Editing a nanobody against a plant acylphosphatase

The target was an acylphosphatase from a flowering plant (Mesangiospermae), possibly one domain of a longer protein. The site covered one face of a helix and the loops and strands beside it. All structures and binding effects described here came from computation, and none was measured.

Target sequence: MTTQSATDPSPSPPTKTVRILIKGRVQGVFYRNWTIENATQLGLKGWVRNRRNGSVEALFSGDPDKVQEMEQRCRRGPPDALVTGFDVSPCNEDPGTGFERRPTV

Starting nanobody sequence: QVQLVESGGGLVQAGDSLRLSCAASGRTLGDMYLGWFRQAPGKERERVASIIWRNGIIDYADSVKGRFTISRDNAKRTLYLQMNTLKPEDTAVYYCAAASIRFALYWGQGTQVTVSS

Folding the sequences together gives this model.
């Protein structure tokens, strides 16, 4: 048998973790529910929450290509959202074991 | 492709209860999220409560926590909002809304709730 079940040794597969702050008319448009469903579809860990200043904050962790895809989706948001500011920061926070909604802060 | 019809609104006194219903038709709700929104005259629409249909995860606006309860009946394809201890500031047109990641936000026609002091 010439097929191997294991790949060549390589550096640990990179995991990308980012924190995103989303500004604009982004609350009251199902942004958090939309985020949960998208992150679940993409296999990402992390969380999403509203902030009392009107912004949405999220953390996404996982495969760098899927994190990048999630970032692009969040720049547009759900159909009724109007995103006017979008800040991405690298992050070392433990993303937990799944994707969750956190309380508003 | 999704039709939403609200019912149950009316004129009530402060402290009363009222139950709103939203009948959904058209397509299966399993990949959708639904919610109640309200809009008072001259004010922006605000979220009241929402539910992710597939897993039952619920969220409430702070102003209604402990007084309002969102629920669903999957067999009847109906979303409910039980509104207890109503206050004059709850006066608004209440809208049922539905969306998924694949399509836009759809609205019902609205039902008026008026709470007099």
């Amino acid at each position: 048998m010439t097929t191997q079940s294991a790949t060549d040794p390589s550096p640990s597969p990179p995991t990308k973790t980012v924190r995103i702050l989303i500004k604009g008319r982004v609350q009251g448009v199902f942004y958090r529910n939309w985020t949960i469903e998208n992150a679940t579809q993409l296999g990402l860990k992390g969380w999403v929450r509203n902030r009392r200043n009107g912004s949405v904050e999220a953390l996404f962790s996982g495969d760098p290509d899927k994190v990048q895809e999630m970032e692009q989706r969040c720049r547009r948001g759900p159909p009724d959202a109007l995103v006017t500011g979008f800040d991405v920061s690298p992050c070392n926070e433990d993303p937990g074991t799944g994707f969750e909604r956190r309380p508003t802060v | 492709q999704v039709q939403l019809v609200e019912s149950g609104g009316g004129l009530v006194q402060a402290g009363d209860s009222l139950r709103l219903s939203c009948a959904a038709s058209g397509r299966t709700l399993g990949d959708m999220y639904l919610g109640w929104f309200r809009q008072a005259p001259g004010k922006e629409r605000e979220r009241v409560a929402s539910i992710i249909w597939r897993n039952g995860i619920i969220d409430y606006a702070d102003s209604v926590k402990g007084r309002f309860t969102i629920s669903r009946d999957n067999a009847k394809r109906t979303l409910y909002l039980q509104m207890n201890t109503l206050k004059p500031e709850d006066t608004a047109v209440y809208y049922c809304a539905a969306a998924s990641i694949r399509f836009a936000l759809y609205w019902g026609q609205g039902t008026q709730v008026t709470v007099s002091s």

Residues were numbered sequentially along each chain, not by an antibody scheme. In the starting model, target Phe30, on a loop, lay among binder Tyr33, Phe37, Ala97, Ala99 and Leu105. The adjoining target helix presented Asn33, Trp34, Ile36 and Glu37 to the binder's CDR loops. Salt bridges included binder Arg54 with target Glu37 and binder Asp59 with target Arg32.

1. The first round changed binder Ile101 to Ser in CDR3, and the modelled interface deteriorated. Isoleucine had rested against target Trp34, whereas the serine variant could not be placed on the target with confidence. A small polar side chain was probably a poor partner for the broad indole ring. The starting design was kept.

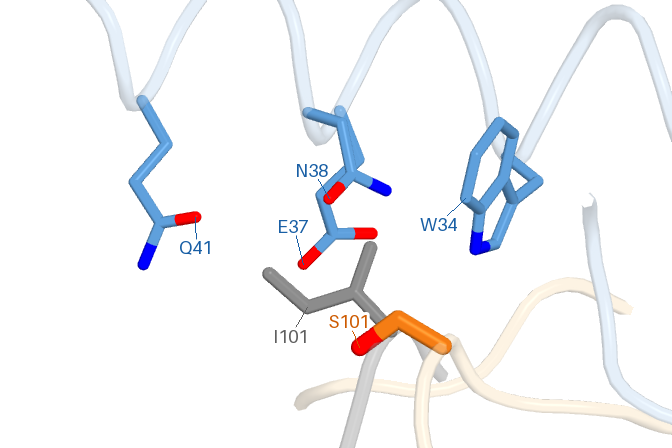
Binder Ile101 to Ser, with the old side chain in gray, the new one in orange, and target Trp34, Glu37, Asn38 and Gln41 in blue. Only one of the repeated predictions is pictured each time, with dashes for its possible hydrogen bonds; the text goes by what most predictions agree on, which may be fewer bonds.

2. Binder Leu34 to Ser, in CDR1, was predicted to be harmful. Leucine had only grazed target Phe30, yet the variant had no reliable binding pose. This position usually points into a nanobody's core, so serine may have weakened the support beneath the binding loop. The edit was dropped.

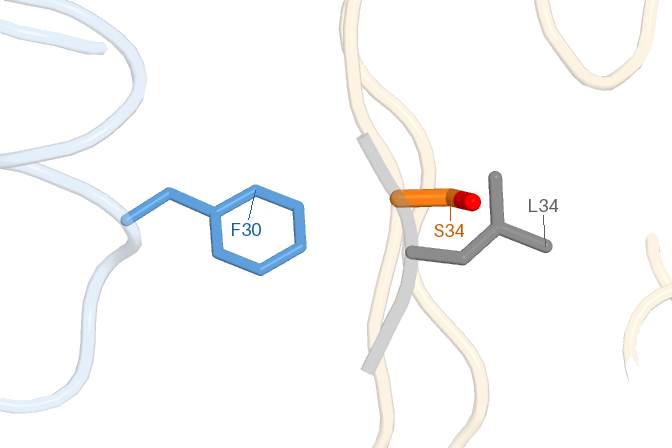
Binder Leu34 to Ser, shown with target Phe30.

3. Changing binder Ala99 to Trp in CDR3 gave a predicted loss. The alanine methyl group had sat against target Phe30, and with tryptophan the docking became uncertain. The space around Phe30 was probably too tight for so large a ring system, and alanine stayed.

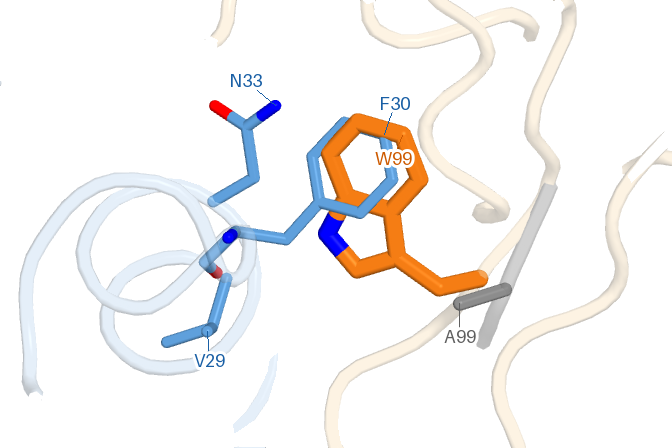
Binder Ala99 to Trp, laid onto the earlier design's pose, with target Val29, Phe30 and Asn33.

4. With binder Leu34 to Met, the modelled interface improved. Methionine brushed target Phe30 just as lightly as leucine had, so direct contacts did not explain the gain. Read alongside the serine variant, it suggested a need for a sizeable hydrophobic residue, with flexible methionine perhaps fitting better inside the binder. This became the best design so far.

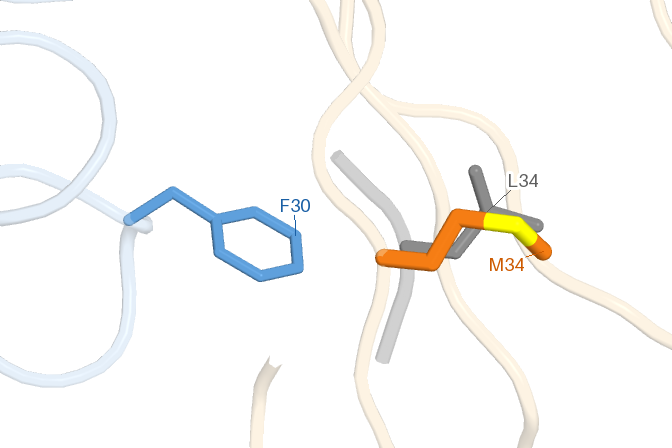
Binder Leu34 to Met, shown with target Phe30.

5. Two CDR3 edits, binder Phe103 to Leu and Leu105 to Ile, produced a large predicted gain. Position 103 went from no consistent contact to a light touch on target Pro79. Ile105 kept the packing against target Phe30 and Asp80, and added target Val29 and a backbone hydrogen bond to Asp80. Binder Ile101 also gained a backbone hydrogen bond to target Trp34. Isoleucine branches close to the backbone and may have helped seat the loop, but neither edit was tested alone. Both joined Met34 in the best design so far.

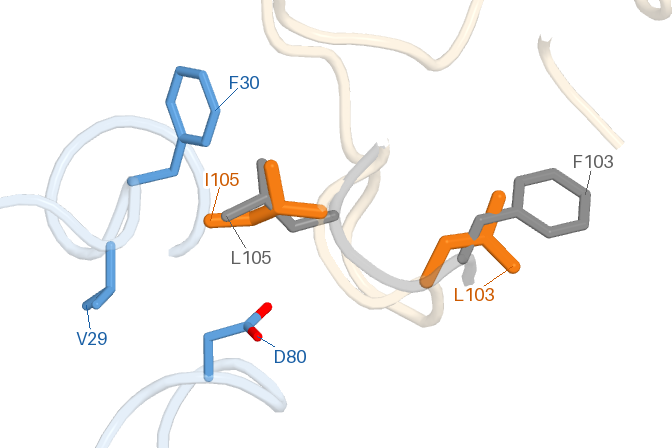
Binder Leu105 to Ile and Phe103 to Leu, with target Val29, Phe30 and Asp80.

6. Binder Arg54 to Lys, in CDR2, was predicted to be deleterious. Arginine had formed a salt bridge with target Glu37, which lysine hardly reached. Positive charge alone appeared insufficient, perhaps because the pairing relied on arginine's greater length and its several hydrogen bond donors. Arginine was retained.

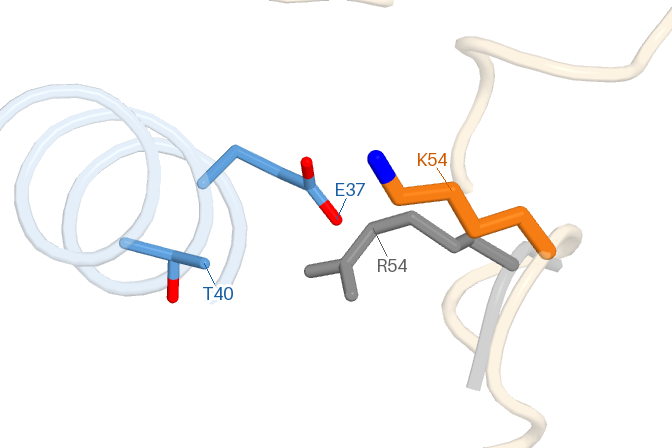
Binder Arg54 to Lys, with target Glu37 and Thr40.

7. This round changed binder Ile52 to Leu in CDR2, and the modelled interface deteriorated. Both side chains lay against target Asn33, Ile36 and Glu37, so no lost partner accounted for the difference. Isoleucine's branching may simply have matched the helix surface more closely. The edit was not kept.

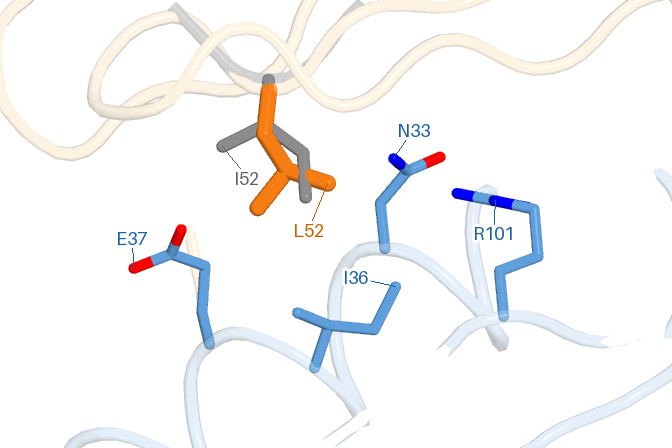
Binder Ile52 to Leu, with target Asn33, Ile36, Glu37 and Arg101.

8. Binder Ser50 to Ile and Asn55 to Trp, both in CDR2, were together predicted to be very harmful. Ser50 had hydrogen bonded to target Asn33, and Asn55 had skimmed target Glu37. No dependable pose emerged for the variant. Isoleucine lacks the hydroxyl for that bond and both edits added bulk, so lost bonding or crowding could have been responsible. Neither edit was carried forward.

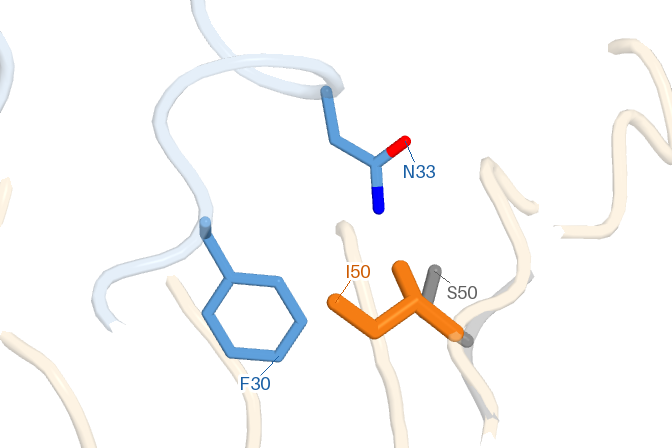
Binder Ser50 to Ile, laid onto the earlier design's pose, with target Phe30 and Asn33.

9. Pairing binder Gly35 to Gln in CDR1 with Ala104 to Asp in CDR3 brought a large predicted loss. Gly35 had made marginal contact with target Phe30, as had Ala104 with target Pro79 and Asp80, and the variant's placement was uncertain. Glutamine may have filled room needed by Phe30, or the new aspartate may have been repelled by Asp80. The pair was discarded.

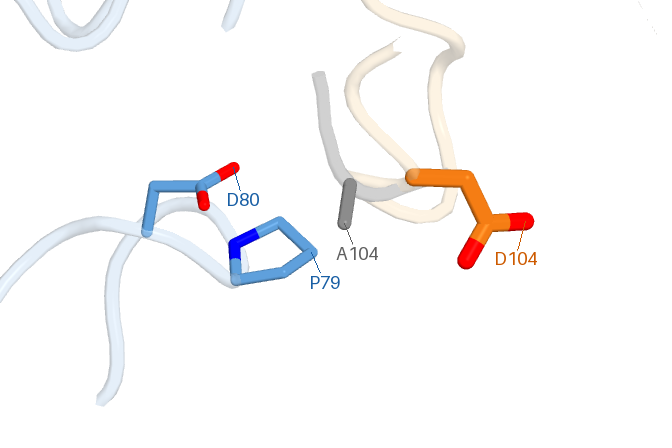
Binder Ala104 to Asp, laid onto the earlier design's pose, with target Pro79 and Asp80.

10. Binder Ile52 to Val, made with Arg102 to His in CDR3, was predicted to be deleterious. Packing against target Asn33, Ile36 and Glu37 shrank to a faint contact between valine and Asn33, while position 102 still only grazed target Pro79. Binder Tyr33 also lost its packing with target Glu37, and binder Ile101 with target Asn38. Valine seemed too short to cover the helix, although an effect of histidine could not be excluded. Both edits were dropped.

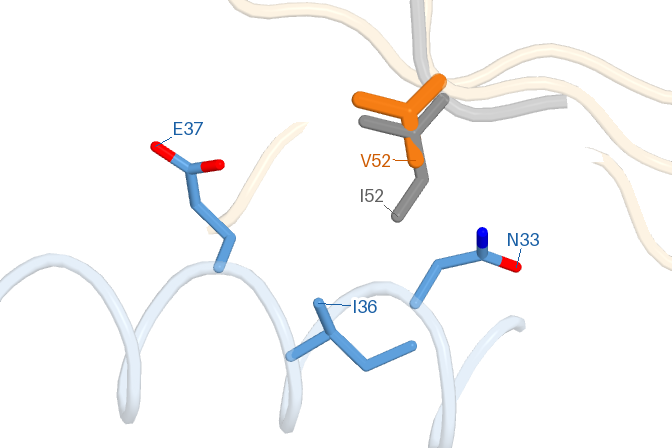
Binder Ile52 to Val, with target Asn33, Ile36 and Glu37.

11. After binder Ser100 to Asp and Ile101 to Ser in CDR3, the modelled interface deteriorated sharply. Position 100 had no lasting target contact in either form. Ile101 had provided a backbone hydrogen bond to target Trp34 and packing against target Trp34, Glu37 and Asn38. Serine lost the bond and only brushed target Trp34, Asn38 and Pro79. That agreed with the first round, though the aspartate may have added to the loss. The best design so far was unchanged.

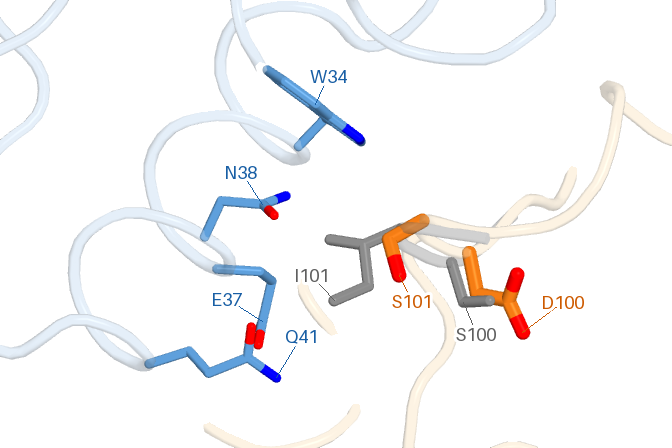
Binder Ile101 to Ser and Ser100 to Asp, with target Trp34, Glu37, Asn38 and Gln41.

12. Binder Ile101 to Ser with Ile105 to Thr was predicted to be strongly deleterious. The two isoleucines had held CDR3 against the target helix around Trp34 and the target loops at Val29, Phe30 and Asp80. Without them, the model gave no confident arrangement of the complex. Smaller, more polar side chains probably weakened both patches, and the variant was set aside.

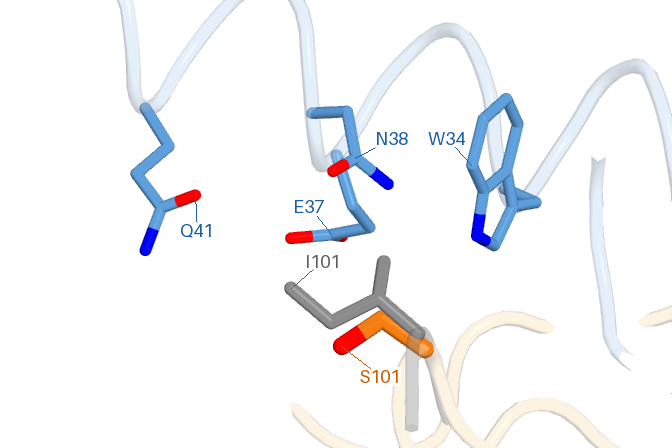
Binder Ile101 to Ser, with target Trp34, Glu37, Asn38 and Gln41.

13. Binder Ile101 to Arg and Leu103 to Tyr gave a predicted loss. Arginine kept the backbone hydrogen bond to target Trp34 and the packing with target Glu37 and Asn38, but no longer packed against Trp34 and came close to target Arg73. Tyrosine, like leucine, just reached target Pro79, and binder Arg54 gained packing with target Glu37. Repulsion from Arg73 and poorer coverage of Trp34 were plausible costs, though neither edit was isolated. Neither was kept.

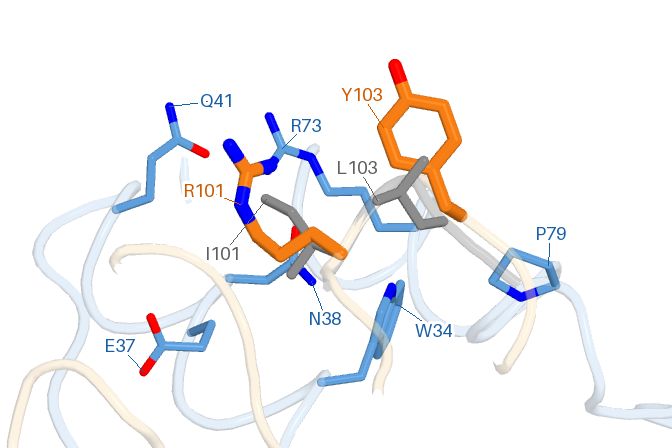
Binder Ile101 to Arg and Leu103 to Tyr, with target Trp34, Glu37, Asn38, Gln41, Arg73 and Pro79.

14. The combination of binder Gly35 to Ala and Ile101 to Phe was predicted to be very harmful. Glycine had lain at the edge of target Phe30 and isoleucine against the target helix, but the variant could not be docked reliably. Either an added methyl near Phe30 or a rigid ring near target Trp34 might have crowded the interface. The earlier residues stayed.

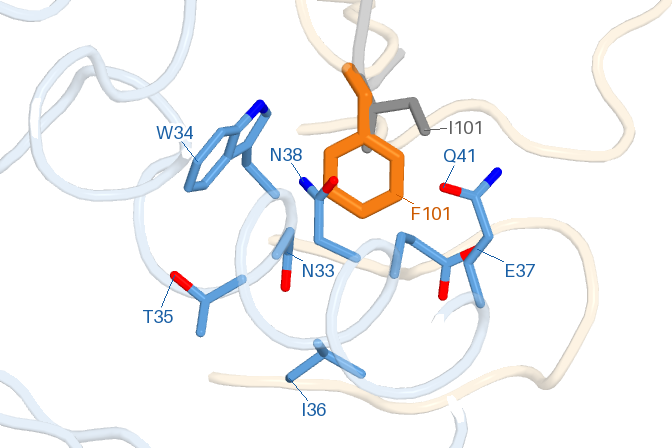
Binder Ile101 to Phe, laid onto the earlier design's pose, with target residues including Asn33, Trp34, Glu37 and Asn38.

15. On its own, binder Arg54 to Gln caused a large predicted loss. The salt bridge to target Glu37 disappeared, and glutamine found no consistent partner. The loss was greater than with lysine, which had at least kept the charge, suggesting that both charge and reach mattered. The edit was rejected.

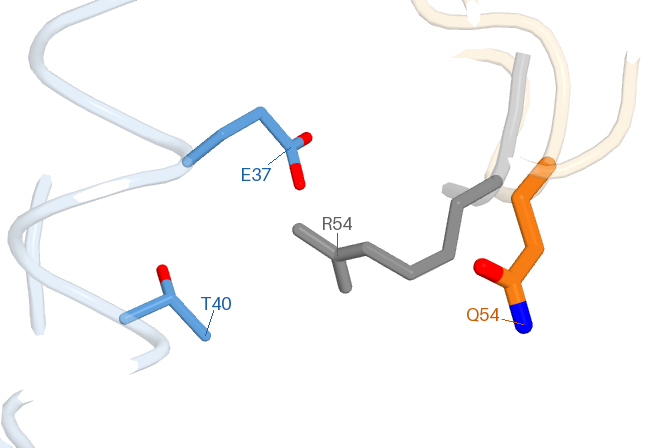
Binder Arg54 to Gln, with target Glu37 and Thr40.

16. With binder Arg54 to Met and Ile101 to Arg, the modelled interface deteriorated greatly. Methionine gave up the salt bridge to target Glu37 and made no stable contact in its place. The new arginine preserved isoleucine's backbone bond and packing and added a hydrogen bond to target Gln41, but again sat near target Arg73. The extra bond apparently could not offset the missing bridge and the neighbouring positive charge. Both edits were dropped.

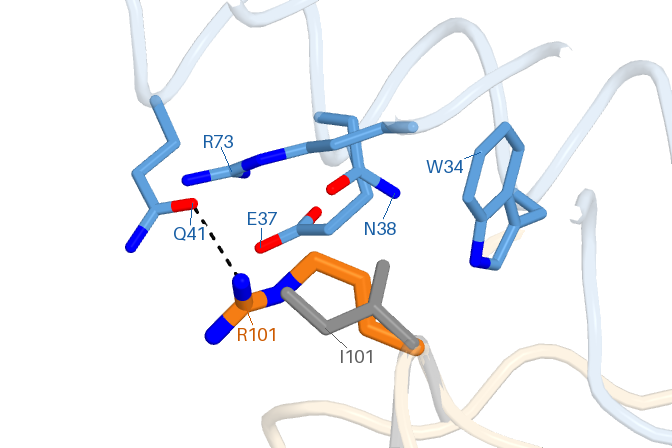
Binder Ile101 to Arg, with target Trp34, Glu37, Asn38, Gln41 and Arg73.

17. Binder Ser50 to Gly and Asp59 to Asn, in CDR2, were predicted to be highly deleterious. Ser50 had hydrogen bonded to target Asn33, while Asp59 had formed a salt bridge with target Arg32 and leaned on target Arg101. The variant had no trustworthy pose. Removing a hydroxyl and a negative charge probably undid these polar links, but the share of each edit was unresolved. Neither was adopted.

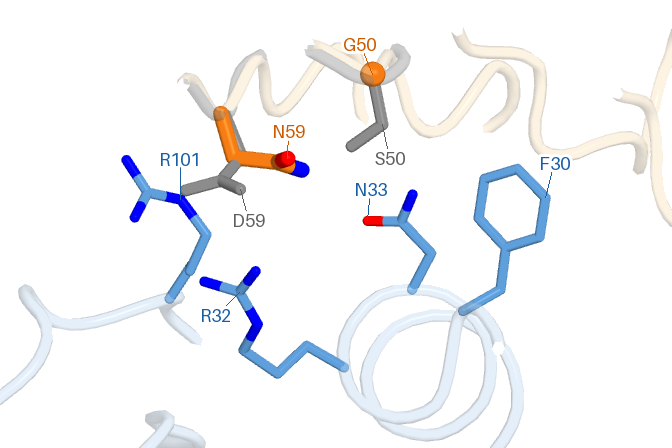
Binder Asp59 to Asn and Ser50 to Gly, laid onto the earlier design's pose, with target Phe30, Arg32, Asn33 and Arg101.

The best design overall came from round 5 and carried Leu34 to Met, Phe103 to Leu and Leu105 to Ile. Its interface was modelled with confidence and represented a large predicted gain over the start.

Final nanobody sequence: QVQLVESGGGLVQAGDSLRLSCAASGRTLGDMYMGWFRQAPGKERERVASIIWRNGIIDYADSVKGRFTISRDNAKRTLYLQMNTLKPEDTAVYYCAAASIRLAIYWGQGTQVTVSS

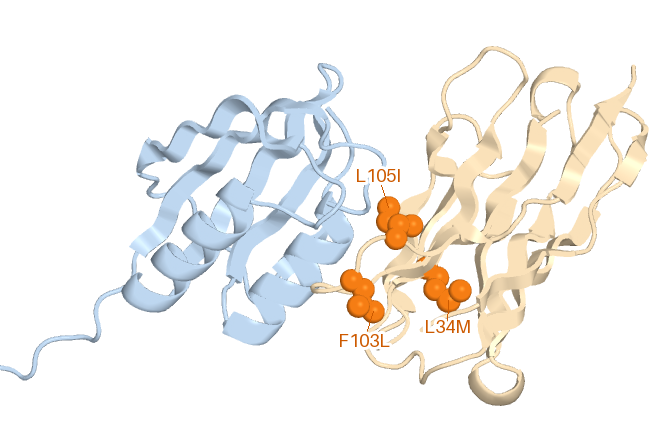
The whole final complex, with the target in pale blue, the binder in pale orange, and the side chains that differ from the start as orange spheres.

Against this target, the predictions favored a hydrophobic cradle for target Phe30, formed by aromatic binder Tyr33 and Phe37, small Ala97 and Ala99, and Ile105. Of these, only positions 99 and 105 were varied. In CDR3 they favored medium aliphatic side chains: Ile101 against target Trp34, and Ile105, introduced together with Leu103, against target Val29, Phe30 and Asp80. Each of those isoleucines also made a backbone hydrogen bond. Methionine was preferred at binder position 34, probably as internal support.

In CDR2, the predictions favored Ile52 across the target helix, Ser50 bonded to target Asn33, Arg54 paired with target Glu37, and Asp59 paired with target Arg32. They disfavored even conservative replacements at binder positions 52 and 54, serine at 34 or 101, and tryptophan at 99. Less directly, the paired edits argued against added bulk at binder positions 35 and 50, negative charge near target Asp80, and positive charge near target Arg73.